# Design review: a nanobody against a bacterial ABC transporter ATP-binding protein

Target, the ATP-binding protein of a bacterial ABC transporter: MQDIVMHALCKSFGEKSVLRNVSGTLAAGCITGLMAPSGAGKTTLLRILMGLEQADSGRIDGLDGLRLSAVFQEDRLCDQLDGVSNLRLVTPSLSRAEVRNALEAVGLADCIGQPTRELSGGQRRRVAILRGLLADYDLLILDEPFKGLDRETKQLVIEDTQRRCMGKTVLLVTHDPTELDALGVTELLTGLE

Starting nanobody (VHH): EVQLVESGGGLVQPGGSLRLSCAASGRPSNRISMGWFRQAPGQEREFVALIGFNGTDTDYSDSAKGRFTISRDNAKNTVYLQMNSLKPEDTGVYFCAAFLIIFGGELYWGQGTQVTVSS

Modelled complex:
């Protein structure tokens, strides 16, 4: 796994310049944090990293052939399926028992058999986070993954996330510096301006 | 975008067999899990079968287990549902689904194919 290096990325939409010579590194095997204000081009940068958008100029080294996983602010679960089945959409190599154990680790033991449409917002959020964490990936993008979770639930989920991200290459986007501290993040992406 | 087109539905007597096909097109990815769901009139759409993107991991509803087999041909971007020992309660519209986690967990549906099991 190599570092992912962005070199002078630029992107405009019509006359609106969204990314201006954005450079930075996602260090291999580390969680890299990104704290930037709304409207600073975070969404565009993430879409370029995921291959959903193309930069006007610049390049990214170390990204070719990587398997990507993402957790976005929207949960987007299959409403008819329970949590185990939602996770198995992306974890076909894991047993049902392994997936169930993962759900129990984030406090969902009591609702495993329920269709996700019947879950609370915080319960659905935890299923969505696990779906991203359990996928087979080389790069994981977490876009404000813990937003909306109460303090106790957030702590539980962050502890689980830290364990699952050990040695993984992860980009964490957050507005909450306590999340960076709790995950032990020491690398920051500072080129977004 | 992924587009899904189902085929192979029809009228069959109880105990009979049908093979459904679902062809995927657009921007298919080797990281797409696919599945089959069905919906009887006045009922909610229910899970039938799922196959992972590697083609070997499968999952079935209790009602499908032992009678239905899901498979895929990645060279043709096509998923199949072999349905044996059909019962009147299997009647419904069968929908193909594709699940792309990287696009925020995007779920794509086909238009469906009718299966009618009637004596």
């Amino acid at each position: 796994m190599q570092d992912i290096v962005m070199h002078a990325l630029c992107k405009s939409f019509g006359e609106k310049s969204v990314l201006r010579n954005v450079s930075g590194t996602l260090a291999a095997g580390c969680i890299t944090g990104l704290m930037a204000p709304s409207g600073a081009g975070k969404t565009t940068l993430l879409r370029i990293l995921m291959g959903l958008e193309q930069a006007d100029s610049g390049r990214i080294d170390g990204l070719d052939g990587l398997r990507l996983s993402a957790v976005f602010q929207e949960d987007r679960l299959c409403d008819q399926l329970d949590g185990v089945s939602n996770l198995r959409l992306v974890t076909p190599s894991l047993s049902r028992a392994e997936v169930r154990n993962a759900l129990e680790a984030v406090g969902l033991a009591d609702c495993i058999g329920q269709p996700t449409r019947e879950l609370s917002g915080g319960q659905r959020r935890r299923v969505a986070i696990l779906r991203g964490l359990l996928a087979d990936y080389d790069l994981l993008i977490l876009d404000e993954p813990f937003k909306g979770l109460d303090r106790e639930t957030k702590q539980l989920v962050i502890e689980d996330t830290q364990r699952r991200c050990m040695g993984k290459t992860v980009l964490l986007v957050t507005h909450d510096p306590t999340e960076l501290d709790a995950l032990g993040v020491t690398e920051l992406l500072t080129g977004l301006e | 975008e992924v587009q899904l087109v189902e085929s192979g539905g029809g009228l069959v007597q109880p105990g009979g067999s049908l093979r459904l096909s679902c062809a995927a097109s657009g921007r298919p990815s080797n990281r797409i899990s696919m599945g089959w769901f069905r919906q009887a009139p006045g009922q909610e759409r229910e899970f039938v079968a799922l196959i992972g993107f590697n083609g070997t991991d499968t999952d079935y509803s209790d009602s499908a287990k032992g009678r239905f087999t899901i498979s895929r041909d990645n060279a043709k971007n096509t998923v199949y549902l072999q349905m044996n020992s059909l019962k009147p309660e299997d009647t419904g519209v069968y929908f193909c689904a594709a699940f792309l986690i990287i696009f925020g967990g995007e779920l794509y549906w086909g238009q469906g194919t009718q299966v009618t099991v009637s004596s």

The site centred on the target's helical Leu89 and Val90 and loop residues Cys78, Leu81 and Pro92, bordered by Arg76, Arg88, Arg96, Arg117 and Arg131. The nanobody met it mainly through CDR2, CDR3 and the framework. Numbering is sequential along each chain, not by an antibody scheme. All structures and binding effects here were computed, not measured in a laboratory.

Each variant was built on and compared with the baseline, the best design up to that point.

## 1. L50Y

Engineered into the starting design, L50Y loosened predicted binding. Leu50, in CDR2, had rested against the target's Leu89. The tyrosine may have been too bulky, but the variant gave no reliable pose to check.

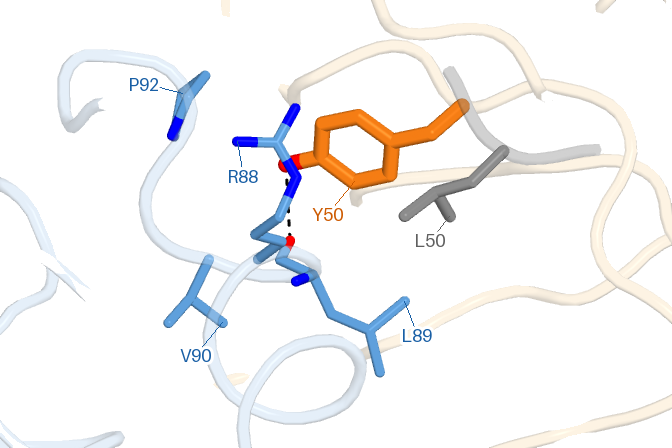
L50Y beside the target's Arg88, Leu89, Val90 and Pro92, with the old side chain gray, the new one orange and target residues blue. In every panel, a dashed line is a polar contact in that particular model; the description keeps to bonds found in a majority of the models.

## 2. F99V

Relative to the baseline, F99V made the nanobody a poorer predicted binder. Phe99, in CDR3, had also touched the target's Leu89. Valine may be too short to reach it, though the modelled complex was too uncertain to tell.

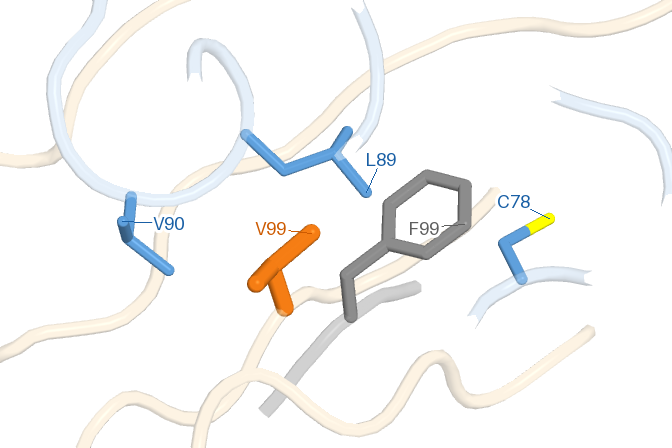
F99V with the target's Cys78, Leu89 and Val90.

## 3. G52Y

Introducing G52Y greatly increased predicted affinity. Gly52, in CDR2, had only grazed the target's Pro92, whereas tyrosine lay against Arg88, Leu89 and Pro92, probably filling empty space with its ring. The pose shifted: the binder's Phe53 reached Val90, Asn54 reached Pro92, and the Arg45 backbone hydrogen-bonded to Arg117, while Asp57 left Pro92 and Ile102 left Leu68. This variant became the baseline.

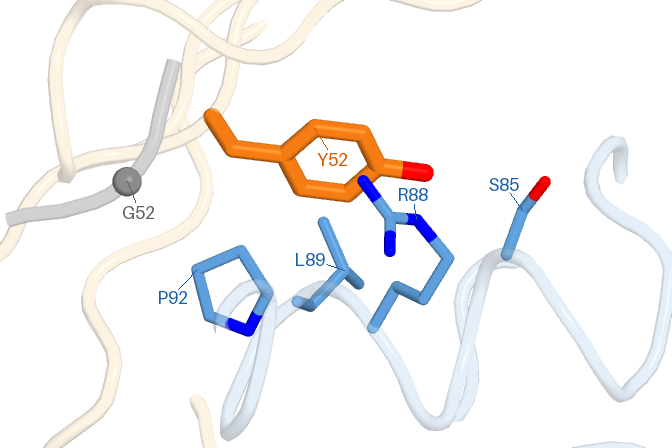
G52Y with the target's Ser85, Arg88, Leu89 and Pro92.

## 4. D57S, I101V and G105L

Together, D57S, I101V and G105L tightened predicted binding. In CDR2, Ser57 gave up the aspartate's salt bridge to the target's Arg88. In CDR3, Val101 kept the contact with Val90, and Leu105 settled against Leu89 and Arg131, where glycine had only brushed Arg76. Added nonpolar contact may have outweighed the lost charge pair, but no mutation could be credited individually. All three were carried forward.

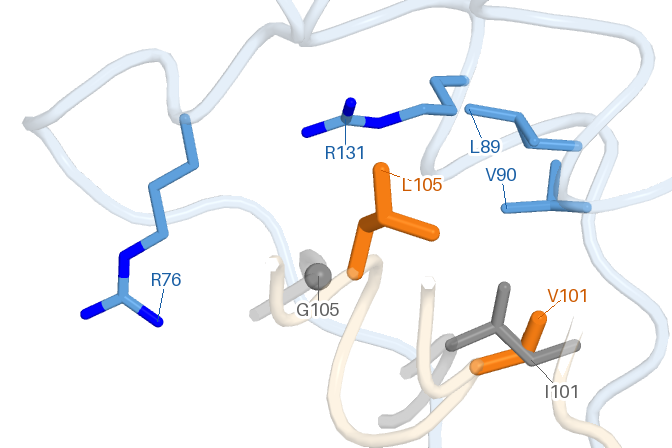
G105L and I101V with the target's Arg76, Leu89, Val90 and Arg131.

## 5. F103A

Compared with the baseline, F103A gave an equivalent predicted binder. Phe103, in CDR3, had touched the target's Met50, Leu52, Leu68 and Phe72; alanine retained Met50 and Leu68. The ring apparently added little despite its reach. The baseline stayed.

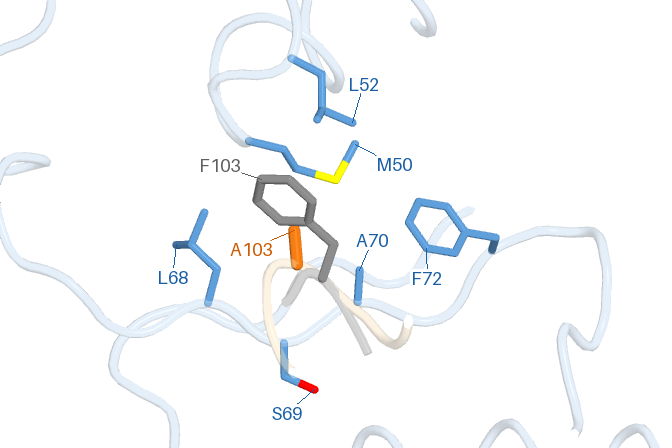
F103A with the target's Met50, Leu52, Leu68, Ser69, Ala70 and Phe72.

## 6. L50R, N54E and F103M

Introducing L50R, N54E and F103M sharply decreased predicted affinity. No dependable pose remained. The binder's Leu50 had sat against Leu81 and Leu89, Asn54 against Pro92, and Phe103 against the patch around Met50. Placing arginine's charge between the target's leucines is a plausible cause, but it was not tested alone.

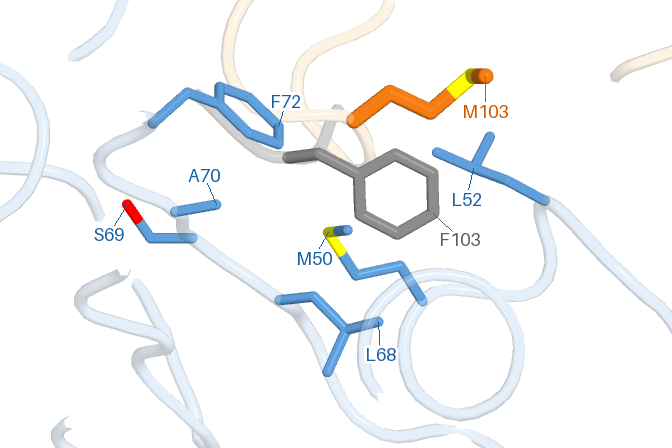
F103M with the target's Met50, Leu52, Leu68, Ser69, Ala70 and Phe72.

## 7. Y52V

Engineered into the baseline, Y52V greatly loosened predicted binding. Valine kept the target's Pro92 but lost Arg88 and Leu89, and small rearrangements elsewhere did not compensate. With the glycine result, this suggested that position 52 needs a side chain long and broad enough to span these residues.

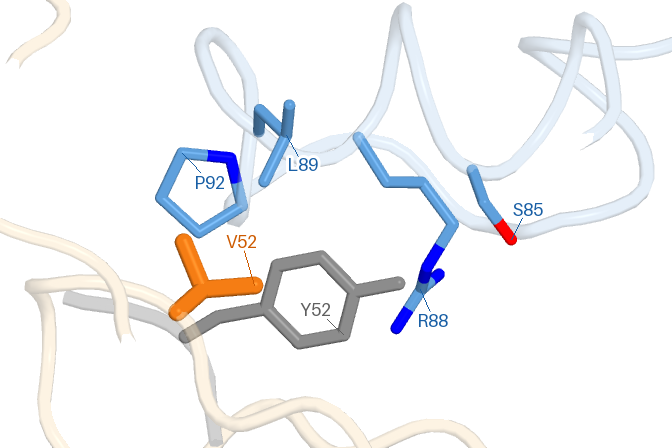
Y52V with the target's Ser85, Arg88, Leu89 and Pro92.

## 8. L107G

Relative to the baseline, L107G yielded a poorer predicted binder. Leu107, in CDR3, had covered the target's Cys78, while glycine made no lasting contact. The binder's Phe99 also lost Leu81, so the leucine may have supported neighbouring packing too.

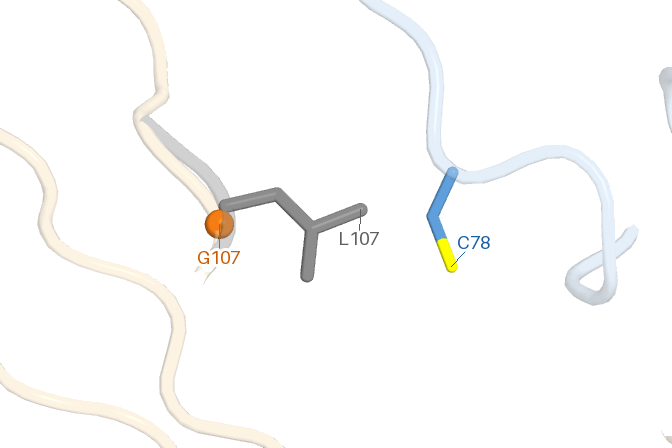
L107G with the target's Cys78.

## 9. Y52W, F99W and L105Y

Introducing Y52W, F99W and L105Y decreased predicted affinity by a large margin. All three original residues had contacted the target's Leu89, and enlarging them together may have crowded it. The complex could not be modelled with confidence, leaving the responsible mutation unknown.

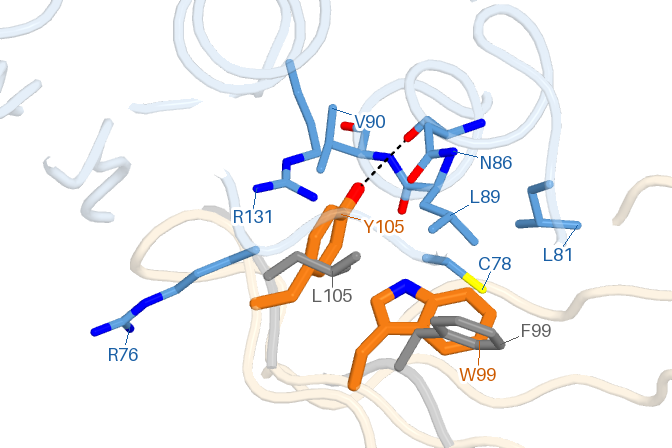
L105Y and F99W with the target's Arg76, Cys78, Leu81, Asn86, Leu89, Val90 and Arg131.

## 10. L50P

Built into the baseline, L50P loosened predicted binding. Proline lost the leucine's hold on the target's Leu81 and Leu89, and may also have strained the binder's backbone. New contacts elsewhere, including the binder's Val101 with Leu89, did not make up the difference.

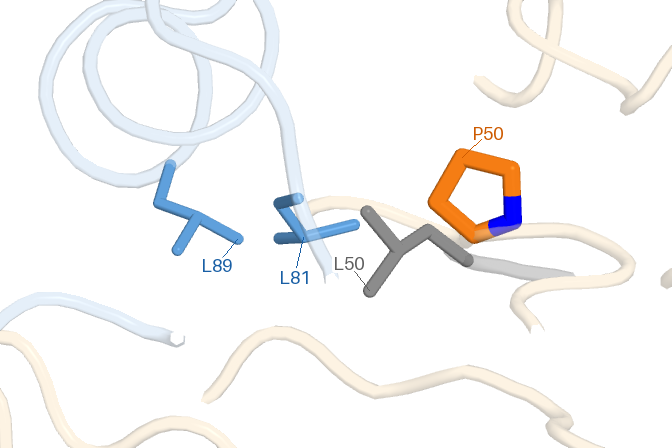
L50P with the target's Leu81 and Leu89.

## 11. I102R

Relative to the baseline, I102R produced an equivalent predicted binder. Neither side chain at this CDR3 position touched the target consistently, which probably explains why a charge was tolerated. The mutation was not kept.

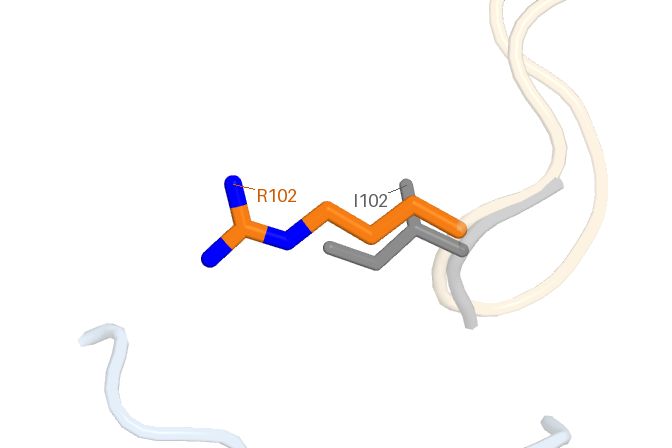
I102R, with no target residue near enough to be drawn.

## 12. V101M

Introducing V101M left predicted affinity essentially unchanged. Methionine extended from the target's Val90 to Leu89 and Arg131, but the binder's Leu105 lost those same partners and Leu50 lost Leu89. The longer chain seemed to trade contacts with its neighbours, and Val101 stayed.

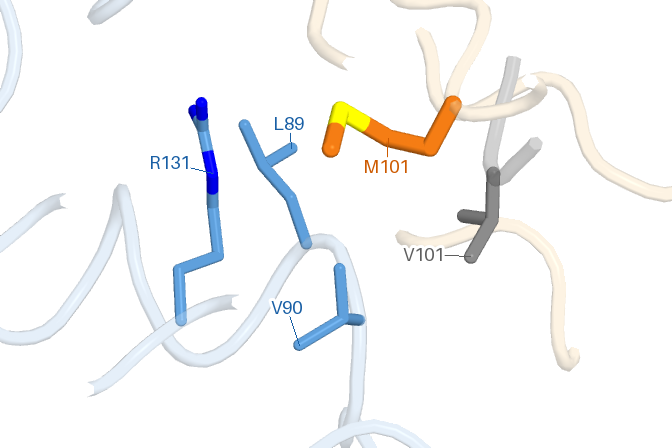
V101M with the target's Leu89, Val90 and Arg131.

## 13. F99L, L105Y and L107K

Engineered into the baseline, F99L, L105Y and L107K roughly preserved predicted binding. Leu99 kept the target's Leu89 but released Cys78 and Leu81. Tyr105 left Arg131 and spread over Arg76, Leu77, Cys78 and Leu89, while Lys107 exchanged packing on Cys78 for a hydrogen bond to Gln80. Gains and losses may have cancelled, and the baseline stood.

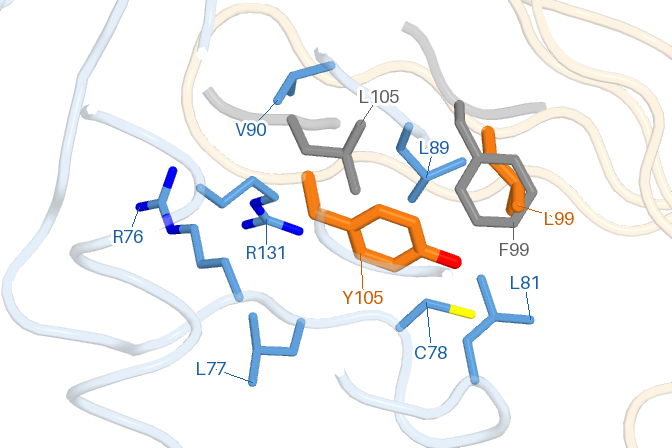
L105Y and F99L with the target's Arg76, Leu77, Cys78, Leu81, Leu89, Val90 and Arg131.

## 14. F99L

Relative to the baseline, F99L alone made the nanobody a better predicted binder. Leucine kept the target's Cys78 and Leu89 and released Leu81. The binder's Tyr52 gained a hydrogen bond to Ser85, and Ser57 one to the Pro92 backbone, although Leu50 and Leu105 left Leu89, and Leu105 also left Arg131.

Leucine may keep the reach that valine lacked while letting CDR2 seat better than phenylalanine did. The result also implied that L105Y and L107K had jointly offset this benefit in variant 13. F99L joined the baseline.

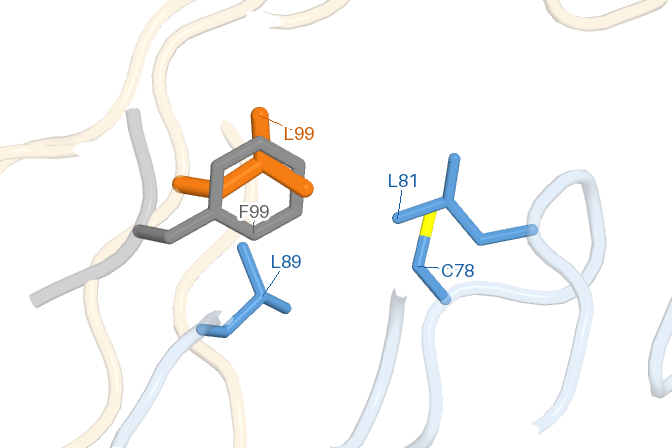
F99L with the target's Cys78, Leu81 and Leu89.

## 15. G104A

Introducing G104A left predicted affinity about the same. Gly104, in CDR3, had been only marginally in contact, whereas alanine leaned on the target's Phe72 and Arg76. The backbone hydrogen bond between the binder's Leu105 and Arg76 disappeared, perhaps cancelling that gain. Glycine was retained.

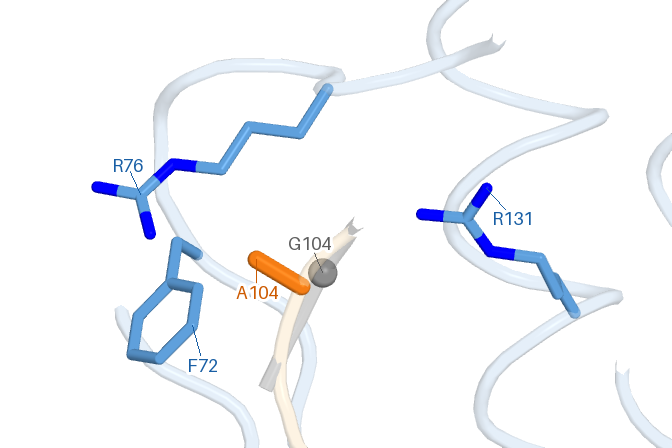
G104A with the target's Phe72, Arg76 and Arg131.

## 16. L50G

Engineered into the baseline, L50G loosened predicted binding. Removing the side chain ended the contact with the target's Leu81, and the binder's Leu105 again lost its backbone bond to Arg76. With tyrosine and proline also disfavored, position 50 appeared to need leucine's size and shape.

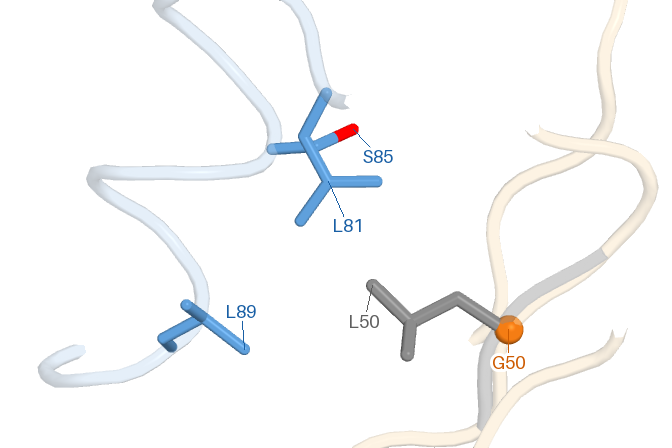
L50G with the target's Leu81, Ser85 and Leu89.

## What the target wants from a binder

The best design was variant 14, carrying G52Y, D57S, F99L, I101V and G105L. Its modelled interface was confident, and its predicted binding far exceeded that of the start.

Final sequence: EVQLVESGGGLVQPGGSLRLSCAASGRPSNRISMGWFRQAPGQEREFVALIYFNGTSTDYSDSAKGRFTISRDNAKNTVYLQMNSLKPEDTGVYFCAALLVIFGLELYWGQGTQVTVSS

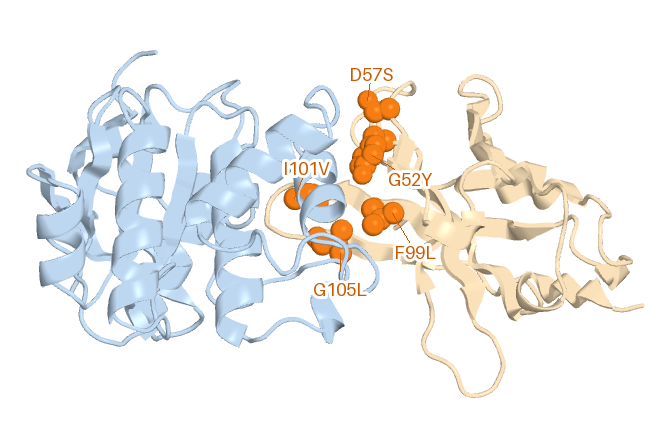
The final complex, with the target pale blue, the binder pale orange and side chains that differ from the start as orange spheres.

The predictions favor close, mostly nonpolar packing around the target's Leu89, Leu81, Cys78 and Pro92. The clearest preference is for tyrosine at binder position 52, spanning Arg88, Leu89 and Pro92 and hydrogen-bonding to Ser85. Leucine is favored at 50, against Leu81, and at 99, against Cys78 and Leu89. Ser57, Val101 and Leu105 helped as a set. Leu107 was preferred to glycine, although it made no steady target contact in the final model.

The binder's framework residues Phe37 and Phe47 also covered Leu81, and Asp59 formed salt bridges with Arg88 and Arg96, but none of these was varied. Binder positions 101 to 104 each tolerated a single substitution without predicted gain.

The predictions argue against shrinking binder positions 50, 52 or 107, against valine at 99, and against tyrosine or proline at 50. Arginine at 50 and simultaneous enlargement of the residues around the target's Leu89 are also suspect, though both were tested only in combined variants.